# Side-chain substitutions in a minibinder against an Alcaligenaceae endonuclease

The target is an endonuclease from Alcaligenaceae.

Target sequence: MTEATALTLVLPWPDMRLMPNRKNGRHWGGVQSAKEQARRDGRVVAAVELGRRRFIGGDRVPVKVTFMSPDRRGRDLDNLLACIKPQIDGIAKALGIDDRRFRPLVVDDGVDPAKRGYLKIEVGEL

Starting binder: MKRIPGIPFNVTMFAPPVPSDEFIRYLREDIPGISEEDAEDARDFWRRYAPFYRELFEEMLRALQ

The predicted pose of the binder on its target:
């Protein structure tokens, strides 16, 4: 029986269909399907990384999200953060905690030299 | 399960490119008690993203040199 107080998770770049200000000409079902997939993705990544461990956190569980961008184009961080709400919900479920405990929430960005783009999400101490 | 210092994810994320029932049984050994639904979600995720994790792993490994 092993416990974890911190996890570092790496996820693919978020689905751009979930950007708040984007008008998709698409069916509402496509957006809901993308949200559900993103939630499952967050749950899967957290569960695999947690493995046999049990996550232990206090009343406040710090979260840092780093968007490693696929290019040098400027991006609005709060819009990007809104895109990954489903993944964060999935992570919380995998850890067995209420996502309202995710405090403080820190957001940063960087440039992925491979131009693929990815997310780094650090949960817990540090 | 193998973790490489300096790489922030489990090597299981880039297991063989064709998921199989044998792969799902292997995953269950790494995550005891995983439900059938969660195991199938993992298979779907892995099928979509194993190449992404493999490429990222290789790049991070080069950067550690």
């Amino acid at each position: 029986m092993t416990e974890a107080t911190a996890l570092t998770l790496v996820l693919p770049w978020p689905d751009m269909r979930l950007m708040p200000n984007r008008k998709n000409g698409r069916h509402w079902g496509g957006v809901q399907s993308a949200k559900e997939q993103a939630r499952r993705d967050g749950r899967v990544v957290a569960a695999v990384e947690l493995g046999r461990r049990r996550f232990i956190g206090g009343d406040r569980v710090p979260v840092k999200v780093t968007f490693m961008s696929p290019d040098r184009r400027g991006r609005d961080l709060d819009n990007l953060l809104a895109c990954i709400k489903p993944q964060i919900d999935g992570i919380a479920k995998a850890l067995g905690i209420d996502d309202r405990r995710f405090r403080p929430l820190v957001v940063d960005d960087g440039v992925d030299p491979a131009k693929r783009g990815y997310l780094k999400i650090e949960v817990g101490e540090l | 399960m193998k973790r490489i210092p300096g790489i922030p994810f489990n090597v299981t994320m880039f297991a063989p490119p064709v998921p199989s029932d044998e792969f799902i049984r292997y995953l269950r050994e790494d995550i005891p008690g995983i439900s059938e639904e969660d195991a199938e979600d993992a298979r779907d995720f892995w099928r979509r993203y194993a190449p992404f994790y493999r490429e990222l792993f290789e790049e991070m490994l080069r950067a550690l040199q």

All structures and effects come from comparing computer predictions, and none is measured.

## Variant 1

What happens when the binder has asparagine in place of Pro32 and lysine in place of Arg48?

Predicted binding is about the same, so the starting design remains the current lead. In the binder's loop, Pro32 rests against target Arg52, which asparagine only brushes. In helix 3, lysine loses arginine's salt bridge to target Asp41. A new contact between binder Asp30 and target Arg52 may offset these losses.

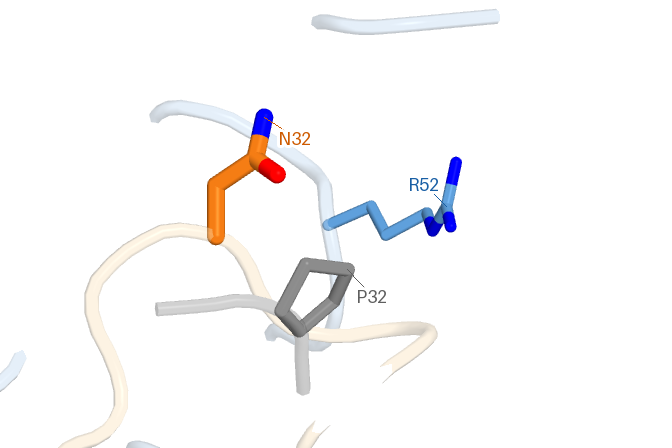
Asparagine in place of Pro32 beside target Arg52, with the old side chain gray, the new one orange and the target blue. These views use one predicted model apiece and draw its polar contacts as dashes; the text goes by what most predictions agree on, which may be fewer bonds.

## Variant 2

How does the binder fare with leucine in place of Met13, glutamine in place of Tyr49, arginine in place of Tyr53 and glycine in place of Glu59?

Predicted affinity decreases. The original residues meet target Val45 and Val48, Pro12, Val10 and Ala114, respectively. Stripping two aromatic rings from this nonpolar surface may be costly, but the variant cannot be placed reliably, so its contacts are unknown.

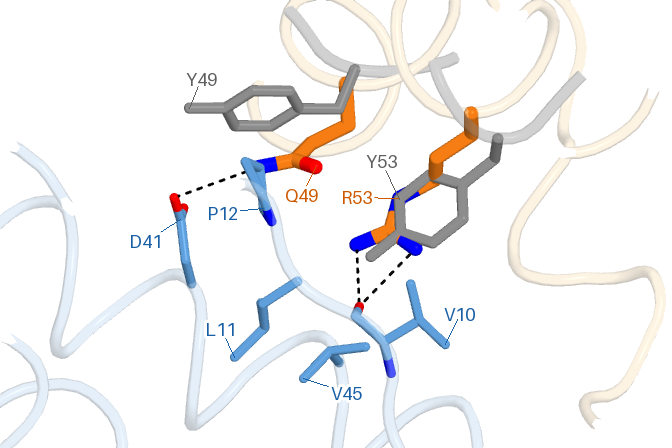
Arginine in place of Tyr53 and glutamine in place of Tyr49, with target Val10, Pro12 and Val45.

## Variant 3

What follows from arginine in place of Phe9 and aspartate in place of Asn10, both in helix 1?

Predicted binding is weaker. Phe9's contact with target Val10 disappears, as does Asn10's backbone hydrogen bond to target Glu49. Aspartate finds no lasting partner, and the new arginine lies near target Arg53, where like charges probably repel.

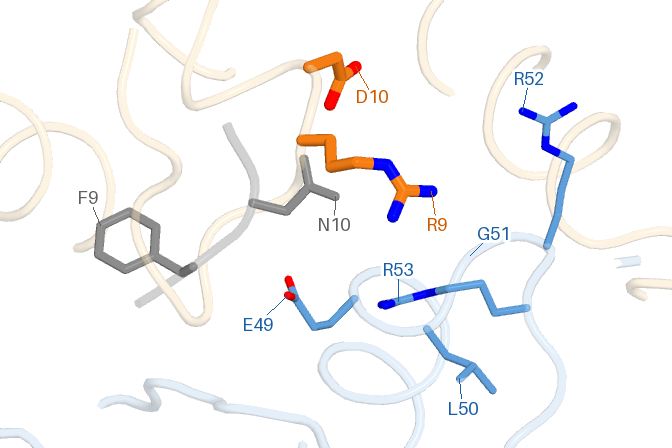
Arginine in place of Phe9 and aspartate in place of Asn10 near target Glu49 and Arg53, with the old binder overlaid on the new pose.

## Variant 4

What is the effect of tyrosine in place of Met13 and glutamine in place of Asp30?

Predicted affinity hardly changes, and neither substitution is kept. Methionine lies against target Val45 and Val48, whereas tyrosine only grazes Val48. In helix 2, Gln30 gains a hydrogen bond between its backbone and that of target Arg52, perhaps balancing the loss.

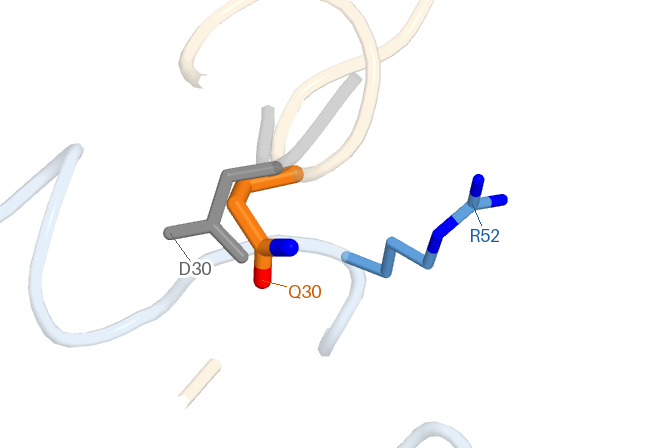
Glutamine in place of Asp30, with target Arg52.

## Variant 5

What do histidine in place of Asn10 and serine in place of Tyr49 do?

Predicted binding is far stronger, and this becomes the current lead. His10 keeps asparagine's backbone hydrogen bond to target Glu49 and adds side-chain hydrogen bonds to Glu49 and the backbone of target Val10. It also nestles against target Leu9, Val45 and Val48.

Ser49 gives up most of tyrosine's contact with target Pro12, which binder Tyr53 now reaches. Histidine, a ring able both to pack and to hydrogen-bond, is the likelier contributor, although the substitutions are not tested separately.

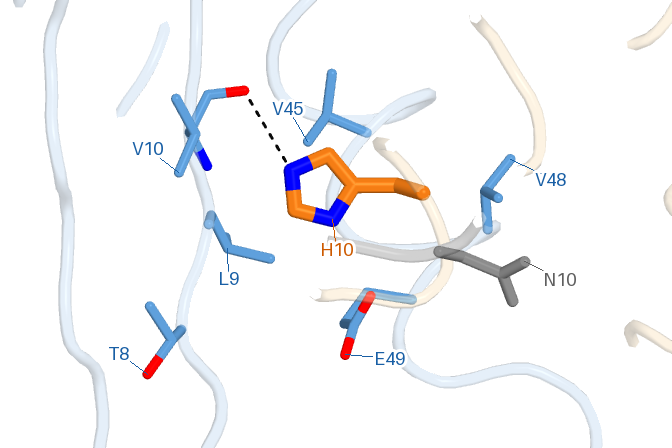
Histidine in place of Asn10, among target Leu9, Val10, Val45, Val48 and Glu49.

## Variant 6

How does the current lead respond to asparagine in place of His10, isoleucine in place of Val11, lysine in place of Val18 and glutamate in place of Asp30?

Its predicted affinity decreases. Of histidine's contacts, asparagine retains only the backbone hydrogen bond to target Glu49. Glu30 loses the salt bridge and backbone hydrogen bond that Asp30 makes with target Arg52 in the current lead, while Ile11 and Lys18 make no stable contact. The result fits an important role for His10 without isolating it.

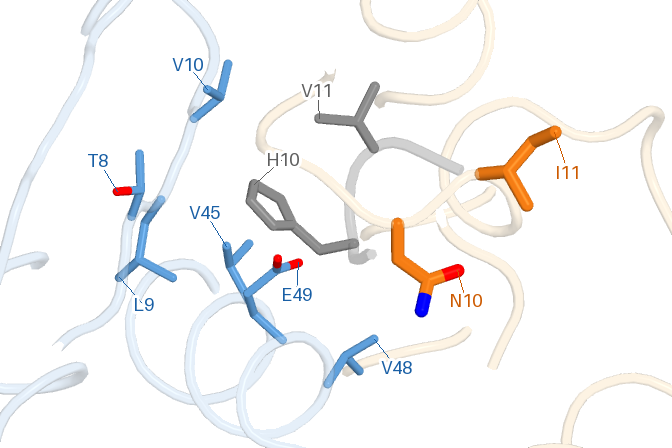
Asparagine in place of His10 and isoleucine in place of Val11, with target Val10, Val45, Val48 and Glu49.

## Variant 7

What comes of glycine in place of Asp38 and arginine in place of Tyr53, both in helix 3?

The pair makes predicted binding weaker. Glycine removes a salt bridge to target Arg43 and may loosen the helix. Arginine reproduces neither tyrosine's packing against target Val10 and Pro12 nor its hydrogen bond to the Val10 backbone, plausibly because a flexible, charged chain suits this nonpolar patch poorly.

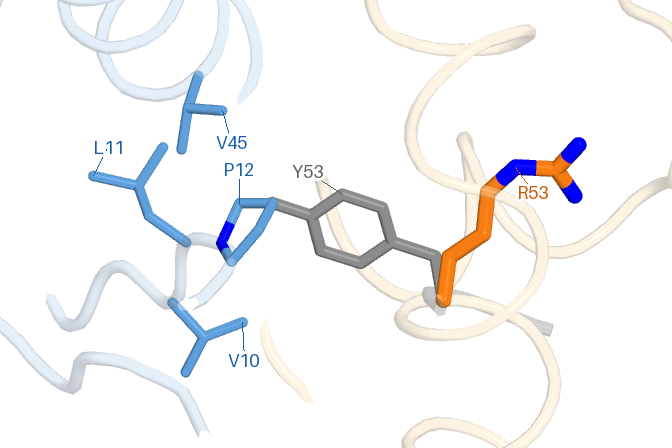
Arginine in place of Tyr53, with target Val10, Leu11, Pro12 and Val45.

## Variant 8

What about glutamate in place of Lys2, lysine in place of Val18, glutamate in place of Asp30 and alanine in place of the binder's Asp41?

Predicted affinity increases, and all four are carried forward. Loop positions 2 and 18 have no lasting target contact before or after. Glu30 keeps the salt bridge to target Arg52 but loses the backbone hydrogen bond, and Ala41 still touches target Arg40 without aspartate's salt bridge. These contacts do not explain the gain, though alanine's preference for helices might steady helix 3.

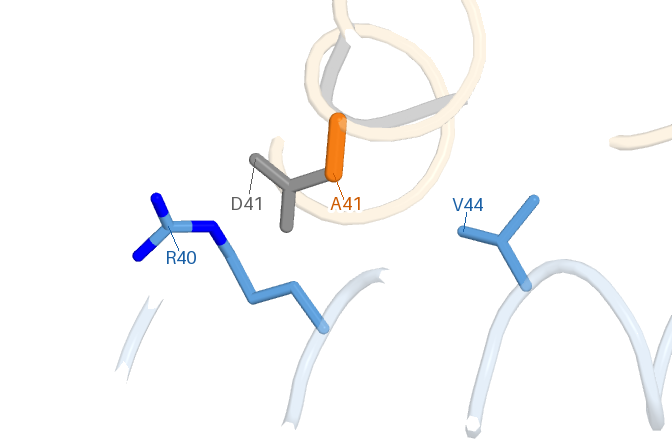
Alanine in place of binder Asp41, with target Arg40 and Val44.

## Variant 9

What changes with valine in place of Leu27 and tyrosine in place of Arg48?

Predicted binding is weaker. In helix 2, the shorter valine loses leucine's contact with target Val48. Tyr48 touches and hydrogen-bonds to target Gln37 and Asp41 but, being neutral, cannot preserve the salt bridge to Asp41. The new hydrogen bonds apparently fail to repay the combined losses.

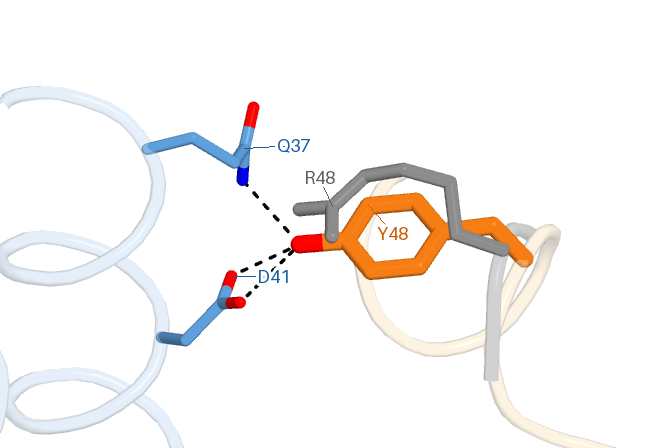
Tyrosine in place of Arg48, with target Gln37 and Asp41.

## Variant 10

How do arginine in place of Met13 and phenylalanine in place of Glu55 affect the design?

Predicted affinity decreases sharply. Phe55 settles against target Ala114 and Arg116, where glutamate only skims Arg116, but Arg13 loses methionine's contact with target Val48. The binder shifts, and its Phe9 and His10 also lose contacts. A charge beside the target's nonpolar surface may be unseating helix 1.

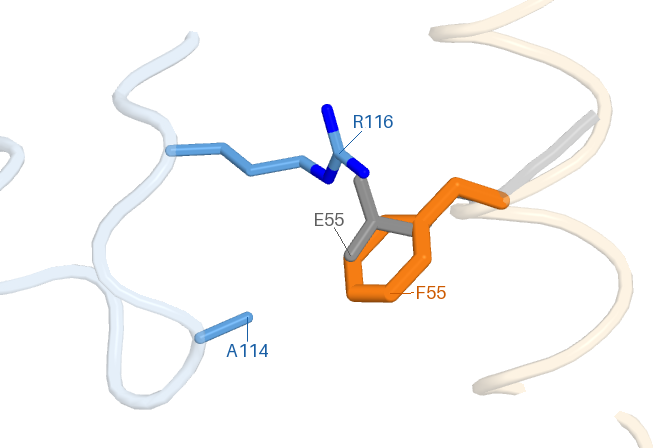
Phenylalanine in place of Glu55, with target Ala114 and Arg116.

## Variant 11

What results from aspartate in place of Glu22 and histidine in place of Tyr26, both in helix 2?

Predicted binding is stronger, making this the current lead. Neither new residue steadily touches the target, and of the old pair only Tyr26 brushes target Arg52. The effect may be indirect: binder Phe14 and Ile31 gain contacts with target Val45 and Val48, respectively, and binder Glu29 gains a backbone hydrogen bond to target Arg52. However, binder Phe23 and Leu27 ease away from Val48 and Glu30 loses its salt bridge, so the explanation is uncertain.

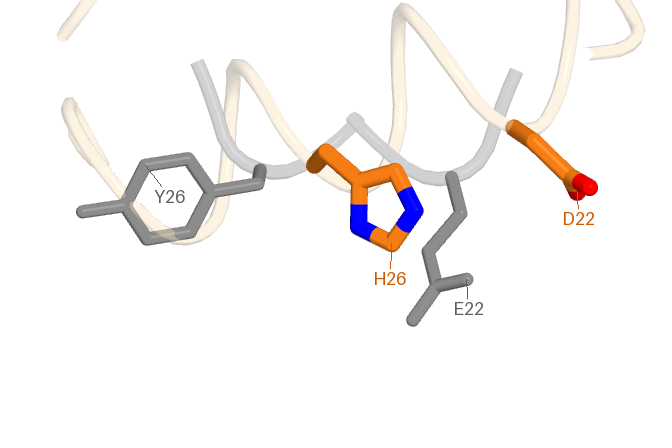
Histidine in place of Tyr26 and aspartate in place of Glu22, with the old binder overlaid on the new pose.

## Variant 12

What happens with methionine in place of each of His10, Ala41 and Phe52, plus leucine in place of Tyr53?

Predicted binding is much weaker. Met10 preserves histidine's packing but lacks its side-chain hydrogen bonds. Leu53 loses target Pro12 and the hydrogen bond to the target's Val10 backbone, and Met52 loses target Leu11. Although Met41 extends to target Arg43 and Val44, nonpolar bulk seems a poor replacement for rings and well-placed polar groups.

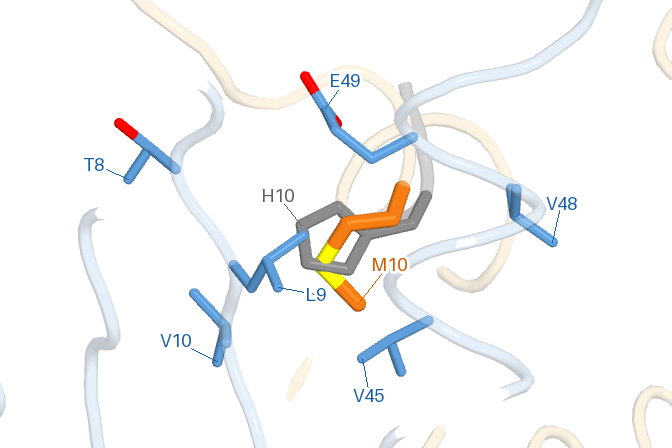
Methionine in place of His10, with target Leu9, Val10, Val45, Val48 and Glu49.

## Variant 13

Where do leucine in place of Arg48 and tyrosine in place of Glu59 leave the design?

Predicted affinity decreases. Helix 3 loses the salt bridges from Arg48 to target Asp41 and from Glu59 to target Arg116, and neither replacement finds a steady partner. These charged target residues probably favor an opposite charge, though the cost of each loss is unresolved.

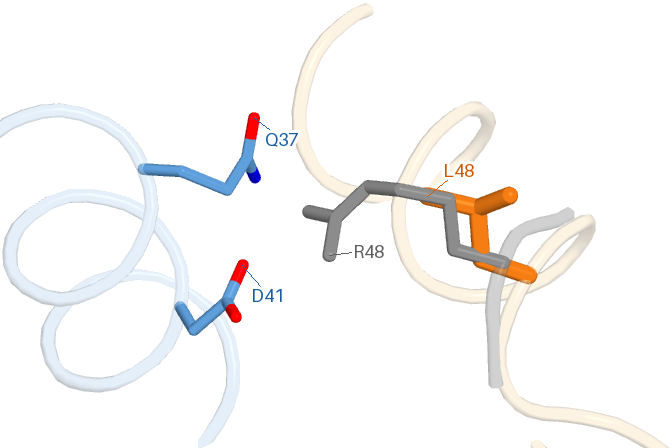
Leucine in place of Arg48, with target Gln37 and Asp41.

## Variant 14

What is the effect of arginine in place of Thr12 and aspartate in place of Gly33?

Predicted binding is essentially unchanged, and the current lead stays. Neither position 12 in helix 1 nor position 33 in a loop engages the target before or after, which probably explains why the new charges are tolerated.

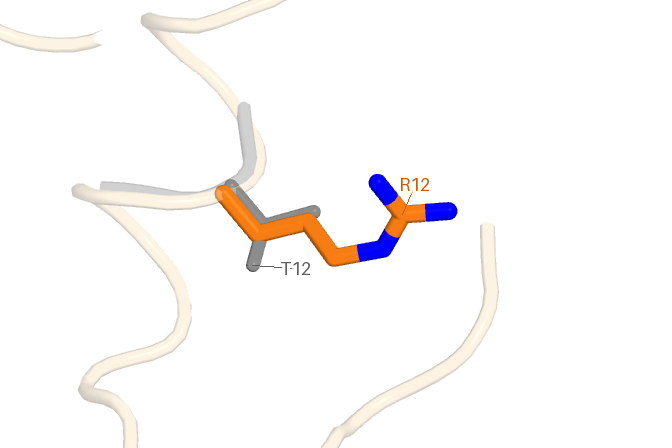
Arginine in place of the binder's Thr12.

## Variant 15

How does the binder fare with methionine in place of His10, tryptophan in place of Glu29, arginine in place of Glu30 and valine in place of Phe45?

There is a large decrease in predicted affinity. Met10 again lacks histidine's side-chain hydrogen bonds, and the smaller valine loses phenylalanine's contact with target Val44. Trp29 retains the backbone hydrogen bond to target Arg52. Arg30 adds hydrogen bonds to the backbone of target Val48 and Glu49 but brings positive charge near target Arg53. Binder Met13 and Phe14 also lose contacts, suggesting a loosened nonpolar core.

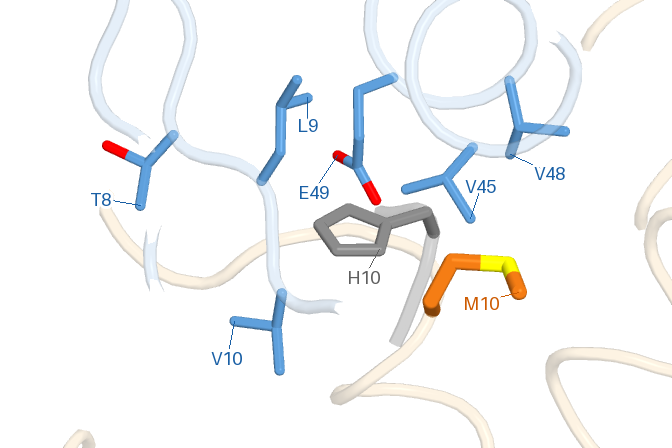
Methionine in place of His10, with target Val10, Val45, Val48 and Glu49.

## Variant 16

What follows from valine in place of Leu27, arginine in place of Glu29, proline in place of Asp38 and leucine in place of Phe45?

Predicted binding is far weaker. Phe45 spans target Pro12, Asp41, Val44 and Val45, whereas leucine reaches only Asp41. Proline removes the salt bridge to target Arg43 and may distort helix 3. Arg29 loses the backbone hydrogen bond to target Arg52, and Val27 a faint touch on target Val48. Several of these losses could contribute.

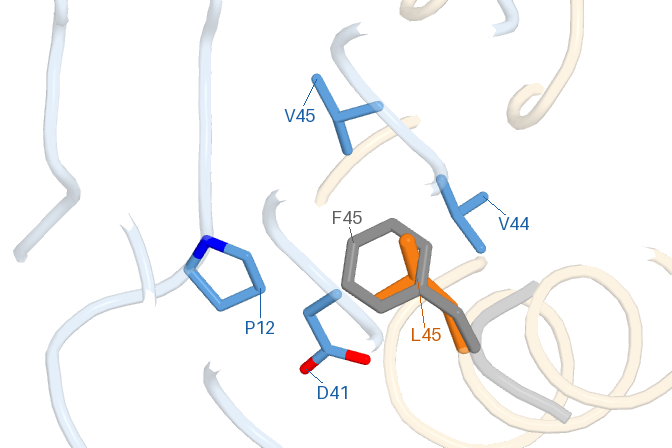
Leucine in place of Phe45, with target Pro12, Asp41, Val44 and Val45.

## The final design and what the target favors

The best design is variant 11, which also carries the substitutions of variants 5 and 8. Its predicted binding is far stronger than the starting binder's.

Final binder: MERIPGIPFHVTMFAPPKPSDDFIRHLREEIPGISEEDAEAARDFWRRSAPFYRELFEEMLRALQ

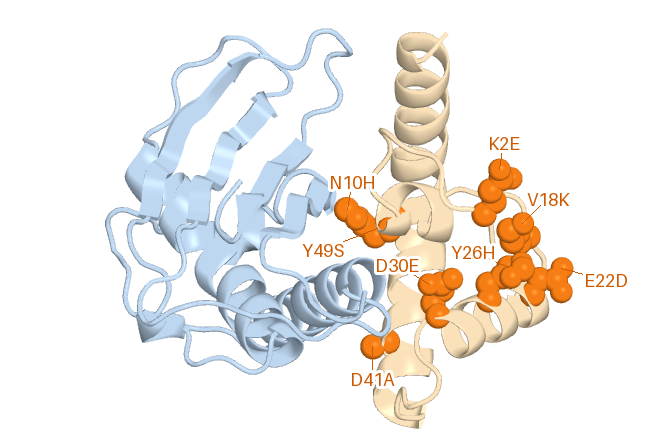
The final complex, with the target pale blue, the binder pale orange and side chains that differ from the start as orange spheres.

The predictions favor histidine at binder position 10, where it fits against target Leu9, Val45 and Val48 while hydrogen-bonding to target Glu49 and the Val10 backbone. Around it, nonpolar Phe9, Met13, Phe14 and Ile31 cover the target's helix. On binder helix 3, aromatic Phe45, Phe52 and Tyr53 appear suited to the surface formed by target Val10, Pro12, Val44 and Val45, with tyrosine also bonding to the strand's backbone. At the edges, the predictions favor complementary charges: binder Asp38, Arg48 and Glu59 opposite target Arg43, Asp41 and Arg116.

Because every variant combines substitutions, these preferences are inferences. The predictions argue against arginine at binder positions 9, 13 and 53, against smaller or more flexible replacements for the rings at 10, 45, 52 and 53, and against glycine or proline at 38.